How does a small protein grip a surface where charged side chains sit right beside greasy ones? Polar groups give up water when buried and need partners in return, while hydrocarbon needs a close fit. That is the problem on this helix, strand and loop surface of the stage 0 sporulation protein A homolog from Symbiobacterium thermophilum.

The target, possibly a single domain of that protein: MAKIRVLVVDDHALVRTGLTKILSAQTDIEVIGEAESGNEARSLARSMPFDVMVLDISMPDLNGLQVAESLRREGCSGRIVFLSMYNKESFIFRALEAGALGYVSKSAPSDEVLRAVRWAHQGRIYLSPDSSTHIVAEY

The starting binder, a nanobody: EVQLVESGGGVVQPGGSLRLSCVASRISLGLSPVAWYRQTPGNQRDWLATITTSGVTYYADSVKGRFTVSRDNAKNTVYLQMNSLRPEDTALYYCRDITNIYWGQGTLVTVSS

The predicted pose of the binder on its target:
């Protein structure tokens, strides 16, 4: 049974380590790479086929939205799940416009990240409940 | 306690070969993807190669065709075979146990005449 190949991208080492541990504990998921910057994430994605990238939005060199837009322009087939401390409508809409299949609060329970990764692998969109509320209110 | 120890670094002429080893204690490398990185002074670590738990390998463009990562689970060891070495390959080389979140201390490779 093929595992979901995941890249974890976050400039905060504790968050990156925590995500890697949570994801790697699952029998259907394998974290195959890590990046601590947007530029490193782009380099990694170009050299390594992946199914899902768990991607922080707020990075100092190249933010996660820019990474996602760049990868889409380059024809990357991997799917993107954003993690964010921000729950603002503008970030959520930009994430969806960049082709992301997930947007999850960093404060969300770990099972939401797992669900988002599994849904994105299936081509389905996951928005955490708080993010969904913002989308509905503005539609 | 948990240790990853890289070895096999040294001085080699351009065009030469080296084989690096990453040996683990207190953890099984076979249960984790293992990656090789290198670092030059003043720069962040550059990803080079990954071998997954199922044995699938991936390489950065800068080393594809010259470097080969392999695994020997009986020896709890991951190798990086480096061929056709160039001066720009001079760096401190690290292995990374991704699942258990450990780095080795590094082994120095110098490519010079």

All structures and binding outcomes here are computed predictions, and none has been measured. Residues are numbered sequentially along each chain, not by an antibody scheme. Every edit is to the binder, and each variant is compared with the template, the best design so far.

## Positions 33 and 101

What do Pro33→Ala in CDR1 and Ile101→Val in CDR3 do? The proline rests against target Glu30, and the isoleucine against Thr17, Thr20 and Lys21 on a target helix.

The pair is computed to be favorable and becomes the template. Both smaller residues keep the same partners, so the contacts explain little, and neither edit can take sole credit.

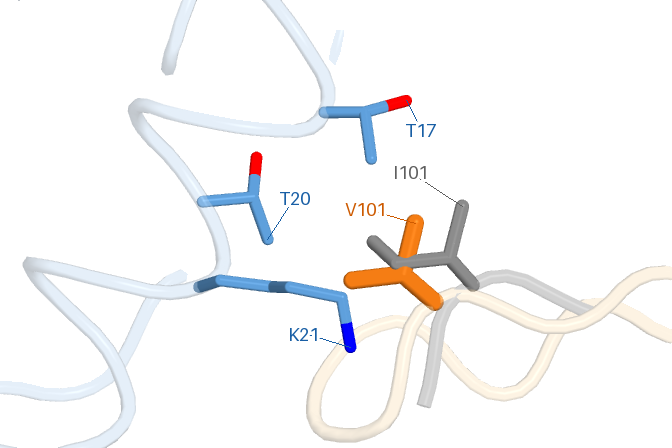
Ile101→Val beside target Thr17, Thr20 and Lys21, with the old side chain gray, the new one orange and target residues blue. Dashes in these pictures mark polar contacts in a single prediction; the discussion ignores those that don't recur across predictions.

## Positions 99 and 101

How about Thr99→Val with Val101→Ile? In CDR3, Thr99 grazes target Ser24, while Val101 lies against the helix.

This is predicted to be strongly damaging. Val99 meets target Lys21, Ile101 retains only Thr17, and binder Thr50 loses its hydrogen bond to the target backbone. The extra hydrocarbon may seat the loop differently.

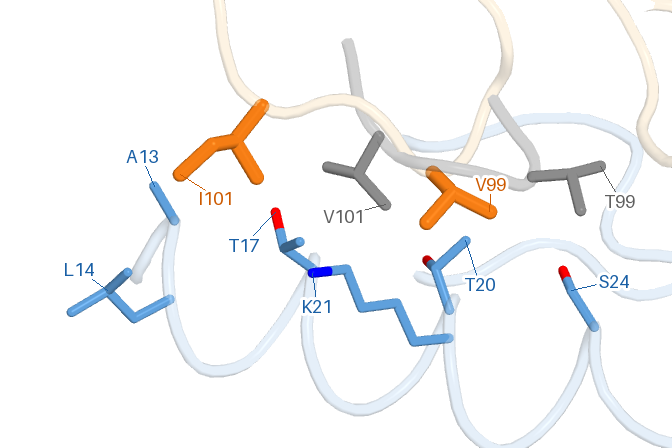
Val101→Ile and Thr99→Val near target Thr17, Lys21 and Ser24, with the old binder laid onto the new pose.

## Positions 98 and 100

What follows from Ile98→Val and Asn100→Lys in CDR3? Ile98 packs against target Val31, Ile32 and Glu34, and Asn100 brushes target Lys21.

The variant is computed to be highly unfavorable, with no reliable binding pose. Valine may leave a gap, or the new lysine may repel Lys21.

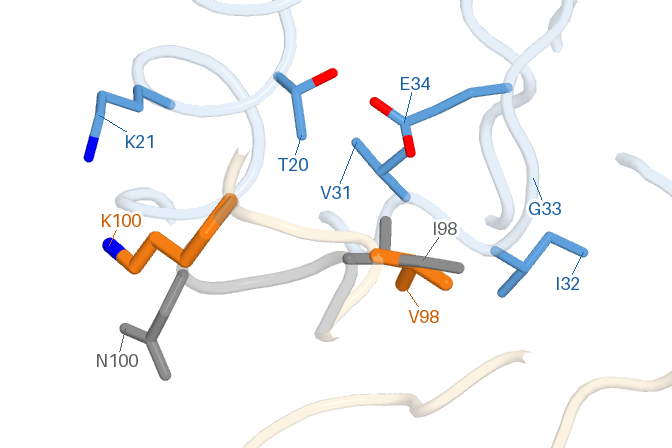
Ile98→Val and Asn100→Lys laid onto the earlier pose, near target Lys21, Val31, Ile32 and Glu34.

## Position 96

What does Arg96→Lys do in CDR3, where the arginine forms a salt bridge with target Glu34?

The edit is predicted to be tolerated, with no real gain, so the template stays. Lysine keeps the bridge, although binder Ile98 loses touch with Glu34. Positive charge seems to matter more than the group carrying it.

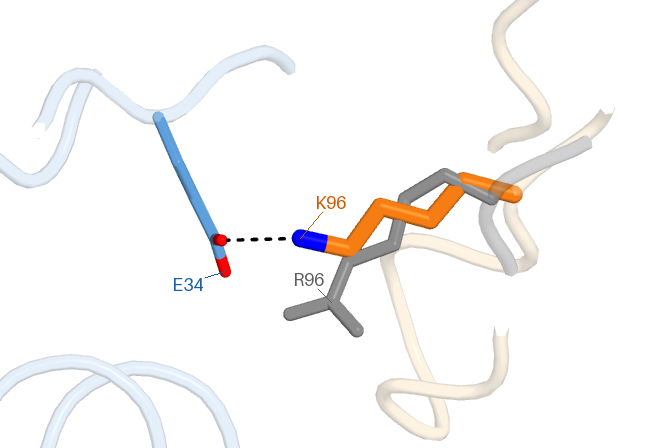
Arg96→Lys beside target Glu34.

## Position 53

How does Thr53→Arg fare in CDR2? The threonine packs against target Glu30 and hydrogen-bonds to it through both side chain and backbone.

The change is computed to be unfavorable. The backbone bond and packing survive, but the side-chain bond goes, and arginine comes close to target Lys3. That positive neighbor probably undercuts any attraction to the glutamate.

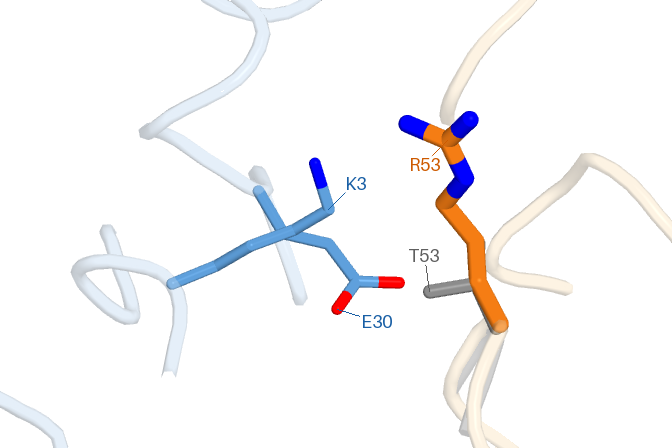
Thr53→Arg near target Lys3 and Glu30.

## Positions 50 and 96

What happens with Thr50→Lys and Arg96→Asn? Thr50, in CDR2, packs against target Ile32 and hydrogen-bonds to its backbone, while Arg96 pairs with Glu34.

Together they are predicted to be severely damaging, and no dependable pose emerges. Either could be responsible: asparagine cannot form the salt bridge, and lysine brings a long, charged chain to a snug spot.

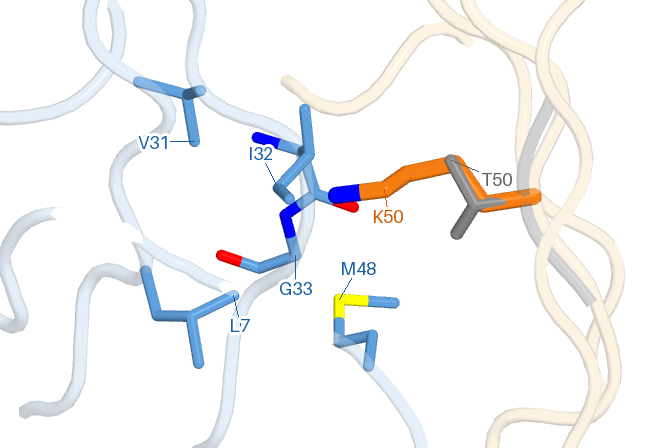
Thr50→Lys laid onto the earlier pose, near target Val31, Ile32 and Met48.

## Positions 33 and 53

What about Ala33→Asn with Thr53→Ser? Both existing residues touch target Glu30, the threonine with hydrogen bonds.

The combination is computed to be strongly unfavorable. Asn33 bonds to Glu30 and the target's Val31 backbone, but Ser53 has no steady contact. Asparagine may compete for the glutamate, so new hydrogen bonds could come at the expense of existing ones.

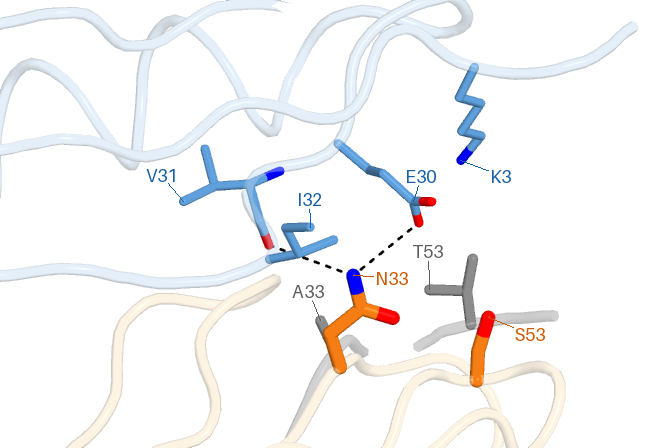
Ala33→Asn and Thr53→Ser near target Lys3, Glu30 and Val31.

## Position 50

How does Thr50→Leu alone fare, given the threonine's packing and backbone bond at target Ile32?

It is predicted to be very damaging, leaving the binder without a convincing pose. Leucine might seem a natural partner for isoleucine, but it is bulkier than threonine and lacks a hydroxyl. Crowding, the missing bond or both are likely causes.

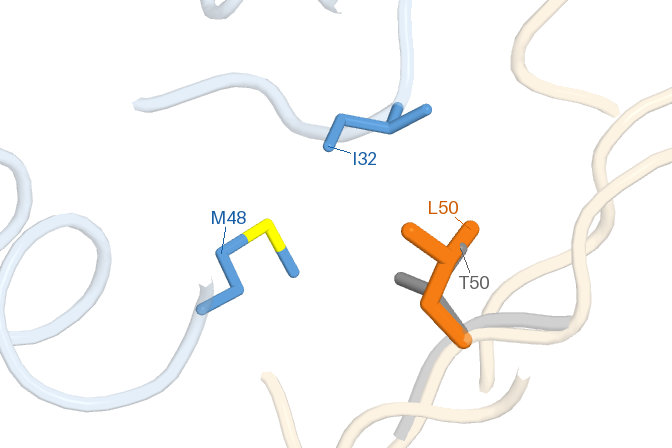
Thr50→Leu laid onto the earlier pose, beside target Ile32 and Met48.

## Positions 56 and 101

What do Val56→Ser and Val101→Ile bring? Val56, in CDR2, has no lasting target contact, and Val101 touches target Thr17, Thr20 and Lys21.

The pair is computed to be unfavorable. The pose shifts: Ile101 now meets target Arg16 and Thr17, Ser56 skims Glu30, and binder Thr52 and Ser54 take over hydrogen bonding to Glu30 from Thr53. Isoleucine again accompanies a poorer fit, though never as a lone edit.

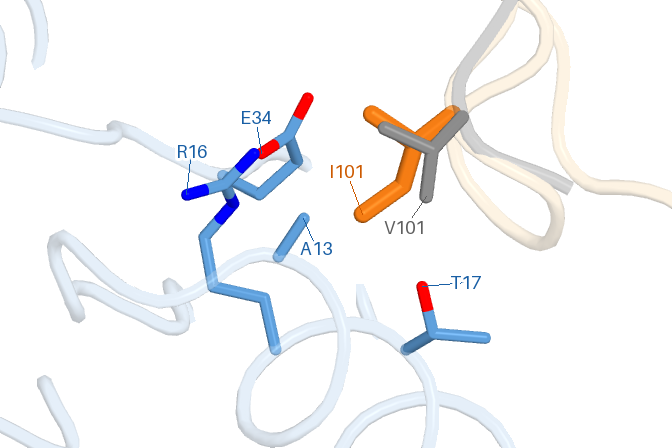
Val101→Ile near target Arg16, Thr17 and Glu34, with the old binder laid onto the new pose.

## Position 53 again

What does Thr53→Ser do by itself, in place of the threonine that packs against and bonds to target Glu30?

This edit is predicted to be advantageous and joins the template. Serine gives up the packing but keeps the side-chain and backbone bonds, and binder Gln44 gains contact with target Glu36. The hydroxyl appears to be the useful part. The earlier setback with Ser53 therefore points to Asn33, or to the combination.

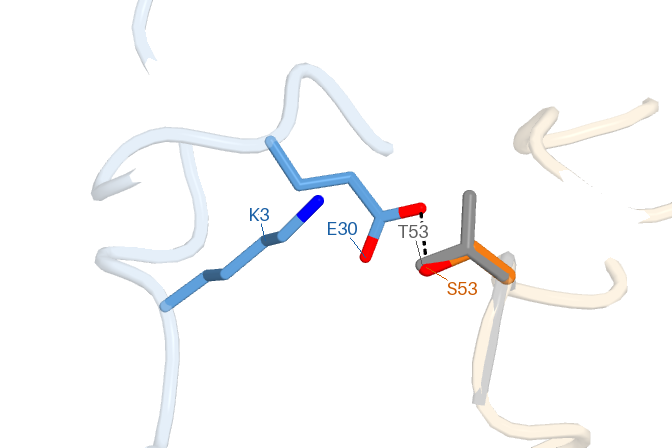
Thr53→Ser near target Lys3 and Glu30.

## Positions 33 and 58

What comes of Ala33→Lys and Tyr58→Trp? Ala33 touches target Glu30, and Tyr58, in CDR2, lies against target Met48 and Pro49.

The result is computed to be highly unfavorable, with no trustworthy pose. Both replacements are larger, so either may overfill its space, however attractive lysine beside glutamate looks.

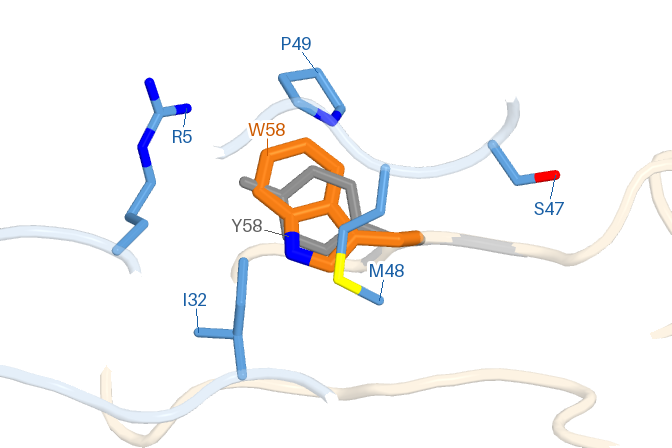
Tyr58→Trp laid onto the earlier pose, near target Ile32, Met48 and Pro49.

## Position 99

How much does Thr99→Asn matter, when the threonine only just reaches target Ser24?

The edit is predicted to be severely damaging, and the model finds no firm pose. So faint a contact does not explain this. Threonine's branched shape and hydroxyl may together help organize CDR3.

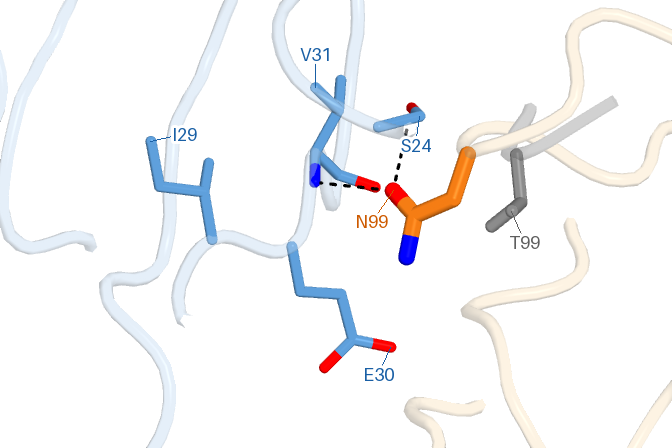
Thr99→Asn near target Ser24, Ile29, Glu30 and Val31.

## Positions 52 and 59

What about Thr52→Glu and Tyr59→Leu in CDR2? Thr52 lightly touches target Glu30 and Ile32, and Tyr59 grazes target Ser47.

This variant is computed to be unfavorable. Glu52 packs against Ile32 but brings its negative charge near Glu30, while Leu59 stays peripheral. Repulsion is the likelier cause, though it is not isolated.

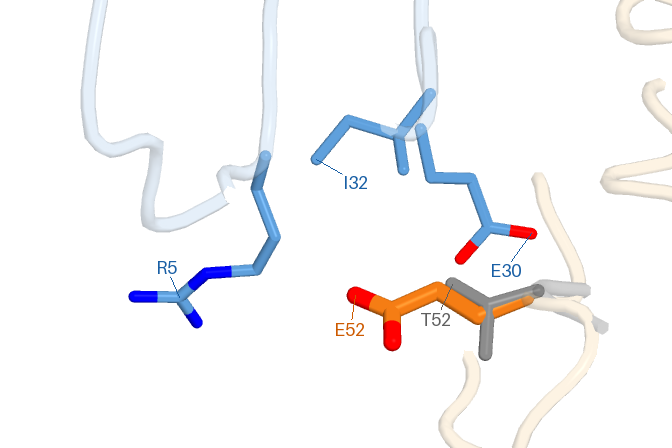
Thr52→Glu near target Arg5, Glu30 and Ile32.

## Positions 50 and 59

How do Thr50→Ser and Tyr59→Trp compare with the template, where Thr50 bonds to target Ile32 and Tyr59 brushes Ser47?

They are predicted to be tolerated, about level with the template, which is retained. Ser50 loses the bond and only skims target Ile32 and Met48, Trp59 remains marginal, and several other contacts fade. Small size may thus matter more at position 50 than the bond does.

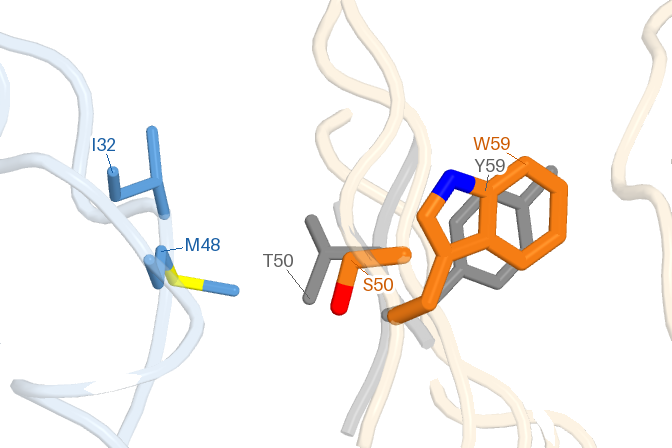
Thr50→Ser and Tyr59→Trp, with target Ile32 and Met48.

## Positions 30 and 101

What is the effect of Gly30→Ser and Val101→Gln? Gly30, in CDR1, makes no steady contact, while Val101 packs against target Thr17, Thr20 and Lys21.

The pair is computed to be favorable and is carried forward. Gln101 keeps that packing and adds hydrogen bonds to target Thr17 and Glu34, although binder Tyr37 and Gln44 lose contacts. An amide on a flexible stem plausibly suits this polar patch. Ser30 still has no stable partner but could contribute through loop shape.

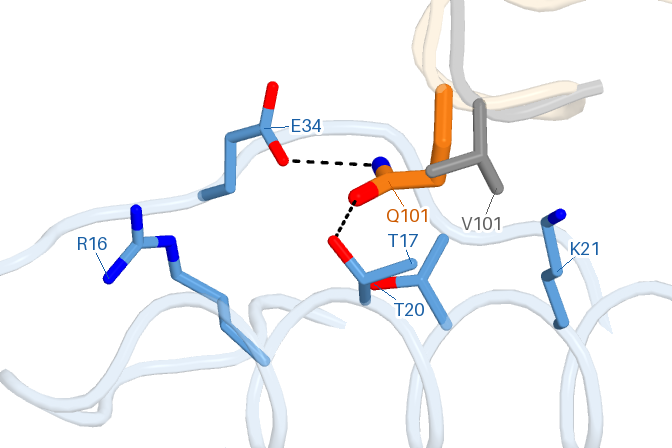
Val101→Gln among target Thr17, Thr20, Lys21 and Glu34.

## Positions 32 and 100

What do Ser32→Gly and Asn100→Arg change? Binder Ser32 sits at the fringe of target Glu30, and Asn100 at the fringe of Lys21.

The edits are predicted to be damaging. Both positions stay marginal, but binder Thr50 loses its bond to target Ile32, and Tyr58 its packing there, despite small gains elsewhere. Glycine may loosen CDR1, or arginine may be unwelcome near Lys21.

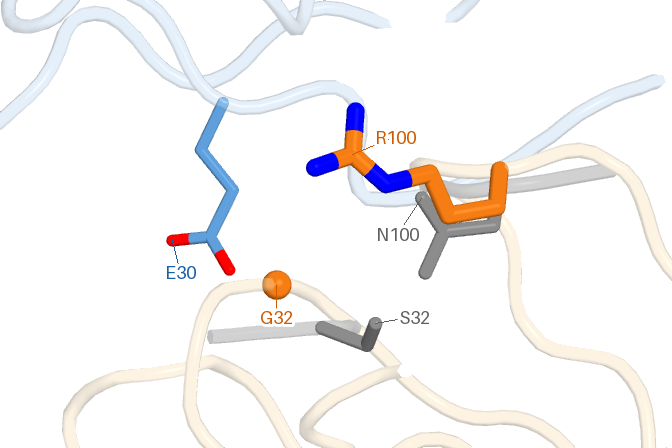
Ser32→Gly and Asn100→Arg, with target Glu30.

## Positions 58 and 99

How do Tyr58→Ile and Thr99→Ile fare? The tyrosine covers target Ile32, Met48 and Pro49, and the threonine grazes target Thr20 and Ser24.

This is computed to be strongly unfavorable, with no credible pose. Isoleucine may fail to replace the broad aromatic face, and position 99 has fared badly in every variant that altered it.

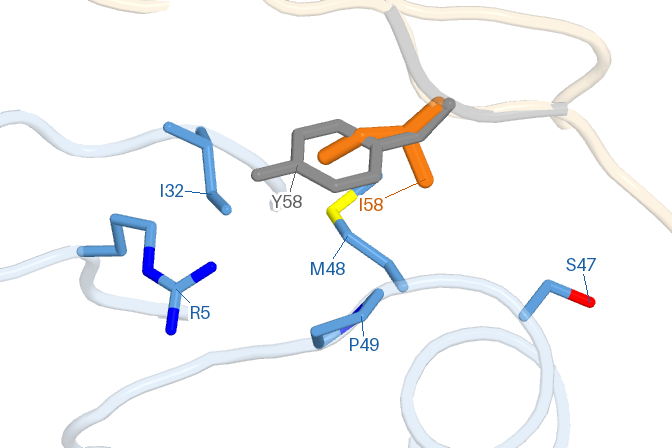
Tyr58→Ile laid onto the earlier pose, near target Ile32, Met48 and Pro49.

## Positions 59 and 98

What happens with Tyr59→His and Ile98→Phe? Tyr59 brushes target Ser47, and Ile98 fits against target Val31, Ile32 and Glu34.

The variant is predicted to be heavily damaging. His59 stays peripheral, while Phe98 extends its contacts to target Thr20, Gly33 and Ser24. However, binder Gln101 loses its bonds to Thr17 and Glu34, suggesting that the ring gains ground by displacing a useful neighbor.

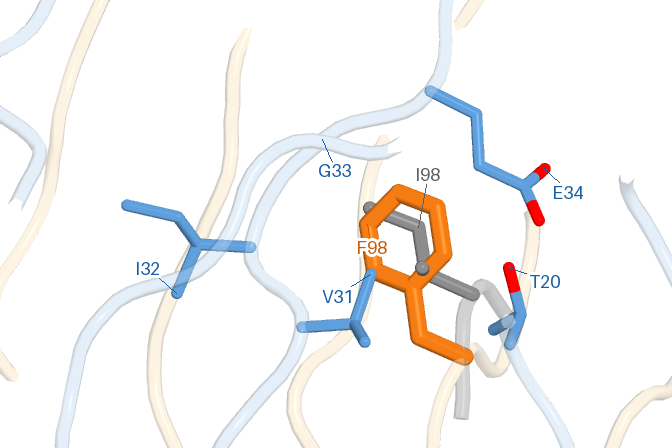
Ile98→Phe near target Thr20, Val31, Ile32, Gly33 and Glu34.

## What the target wants

The best design overall carries Gly30→Ser, Pro33→Ala, Thr53→Ser and Ile101→Gln. It is computed to be far more favorable than the start, with a confidently modelled interface.

Its sequence: EVQLVESGGGVVQPGGSLRLSCVASRISLSLSAVAWYRQTPGNQRDWLATITSSGVTYYADSVKGRFTVSRDNAKNTVYLQMNSLRPEDTALYYCRDITNQYWGQGTLVTVSS

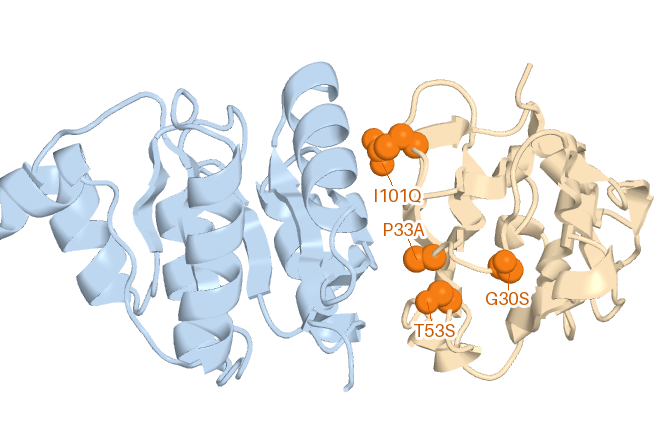
The final complex, with the target pale blue, the binder pale orange and side chains that differ from the start as orange spheres.

The predictions favor compact binder residues along the target's Glu30 to Ile32 stretch: alanine at 33, threonine or serine at 50, and serine at 53 to bond with Glu30. They favor a positive charge at 96 for target Glu34, and glutamine at 101 to bridge Glu34 and Thr17. Binder Ile98 supplies packing against target Val31 and Ile32, and Tyr58 against Ile32, Met48 and Pro49. Framework Trp47, never edited, covers target Leu44, Ser47 and Met48.

The predictions argue against bulk at binder position 50, arginine at 53 near target Lys3, and replacing Thr99 despite its slight contact. Less certainly, because the edits came in pairs, they discourage larger polar residues at 33, an acid at 52, positive charge at 100 and resizing Tyr58 or Ile98.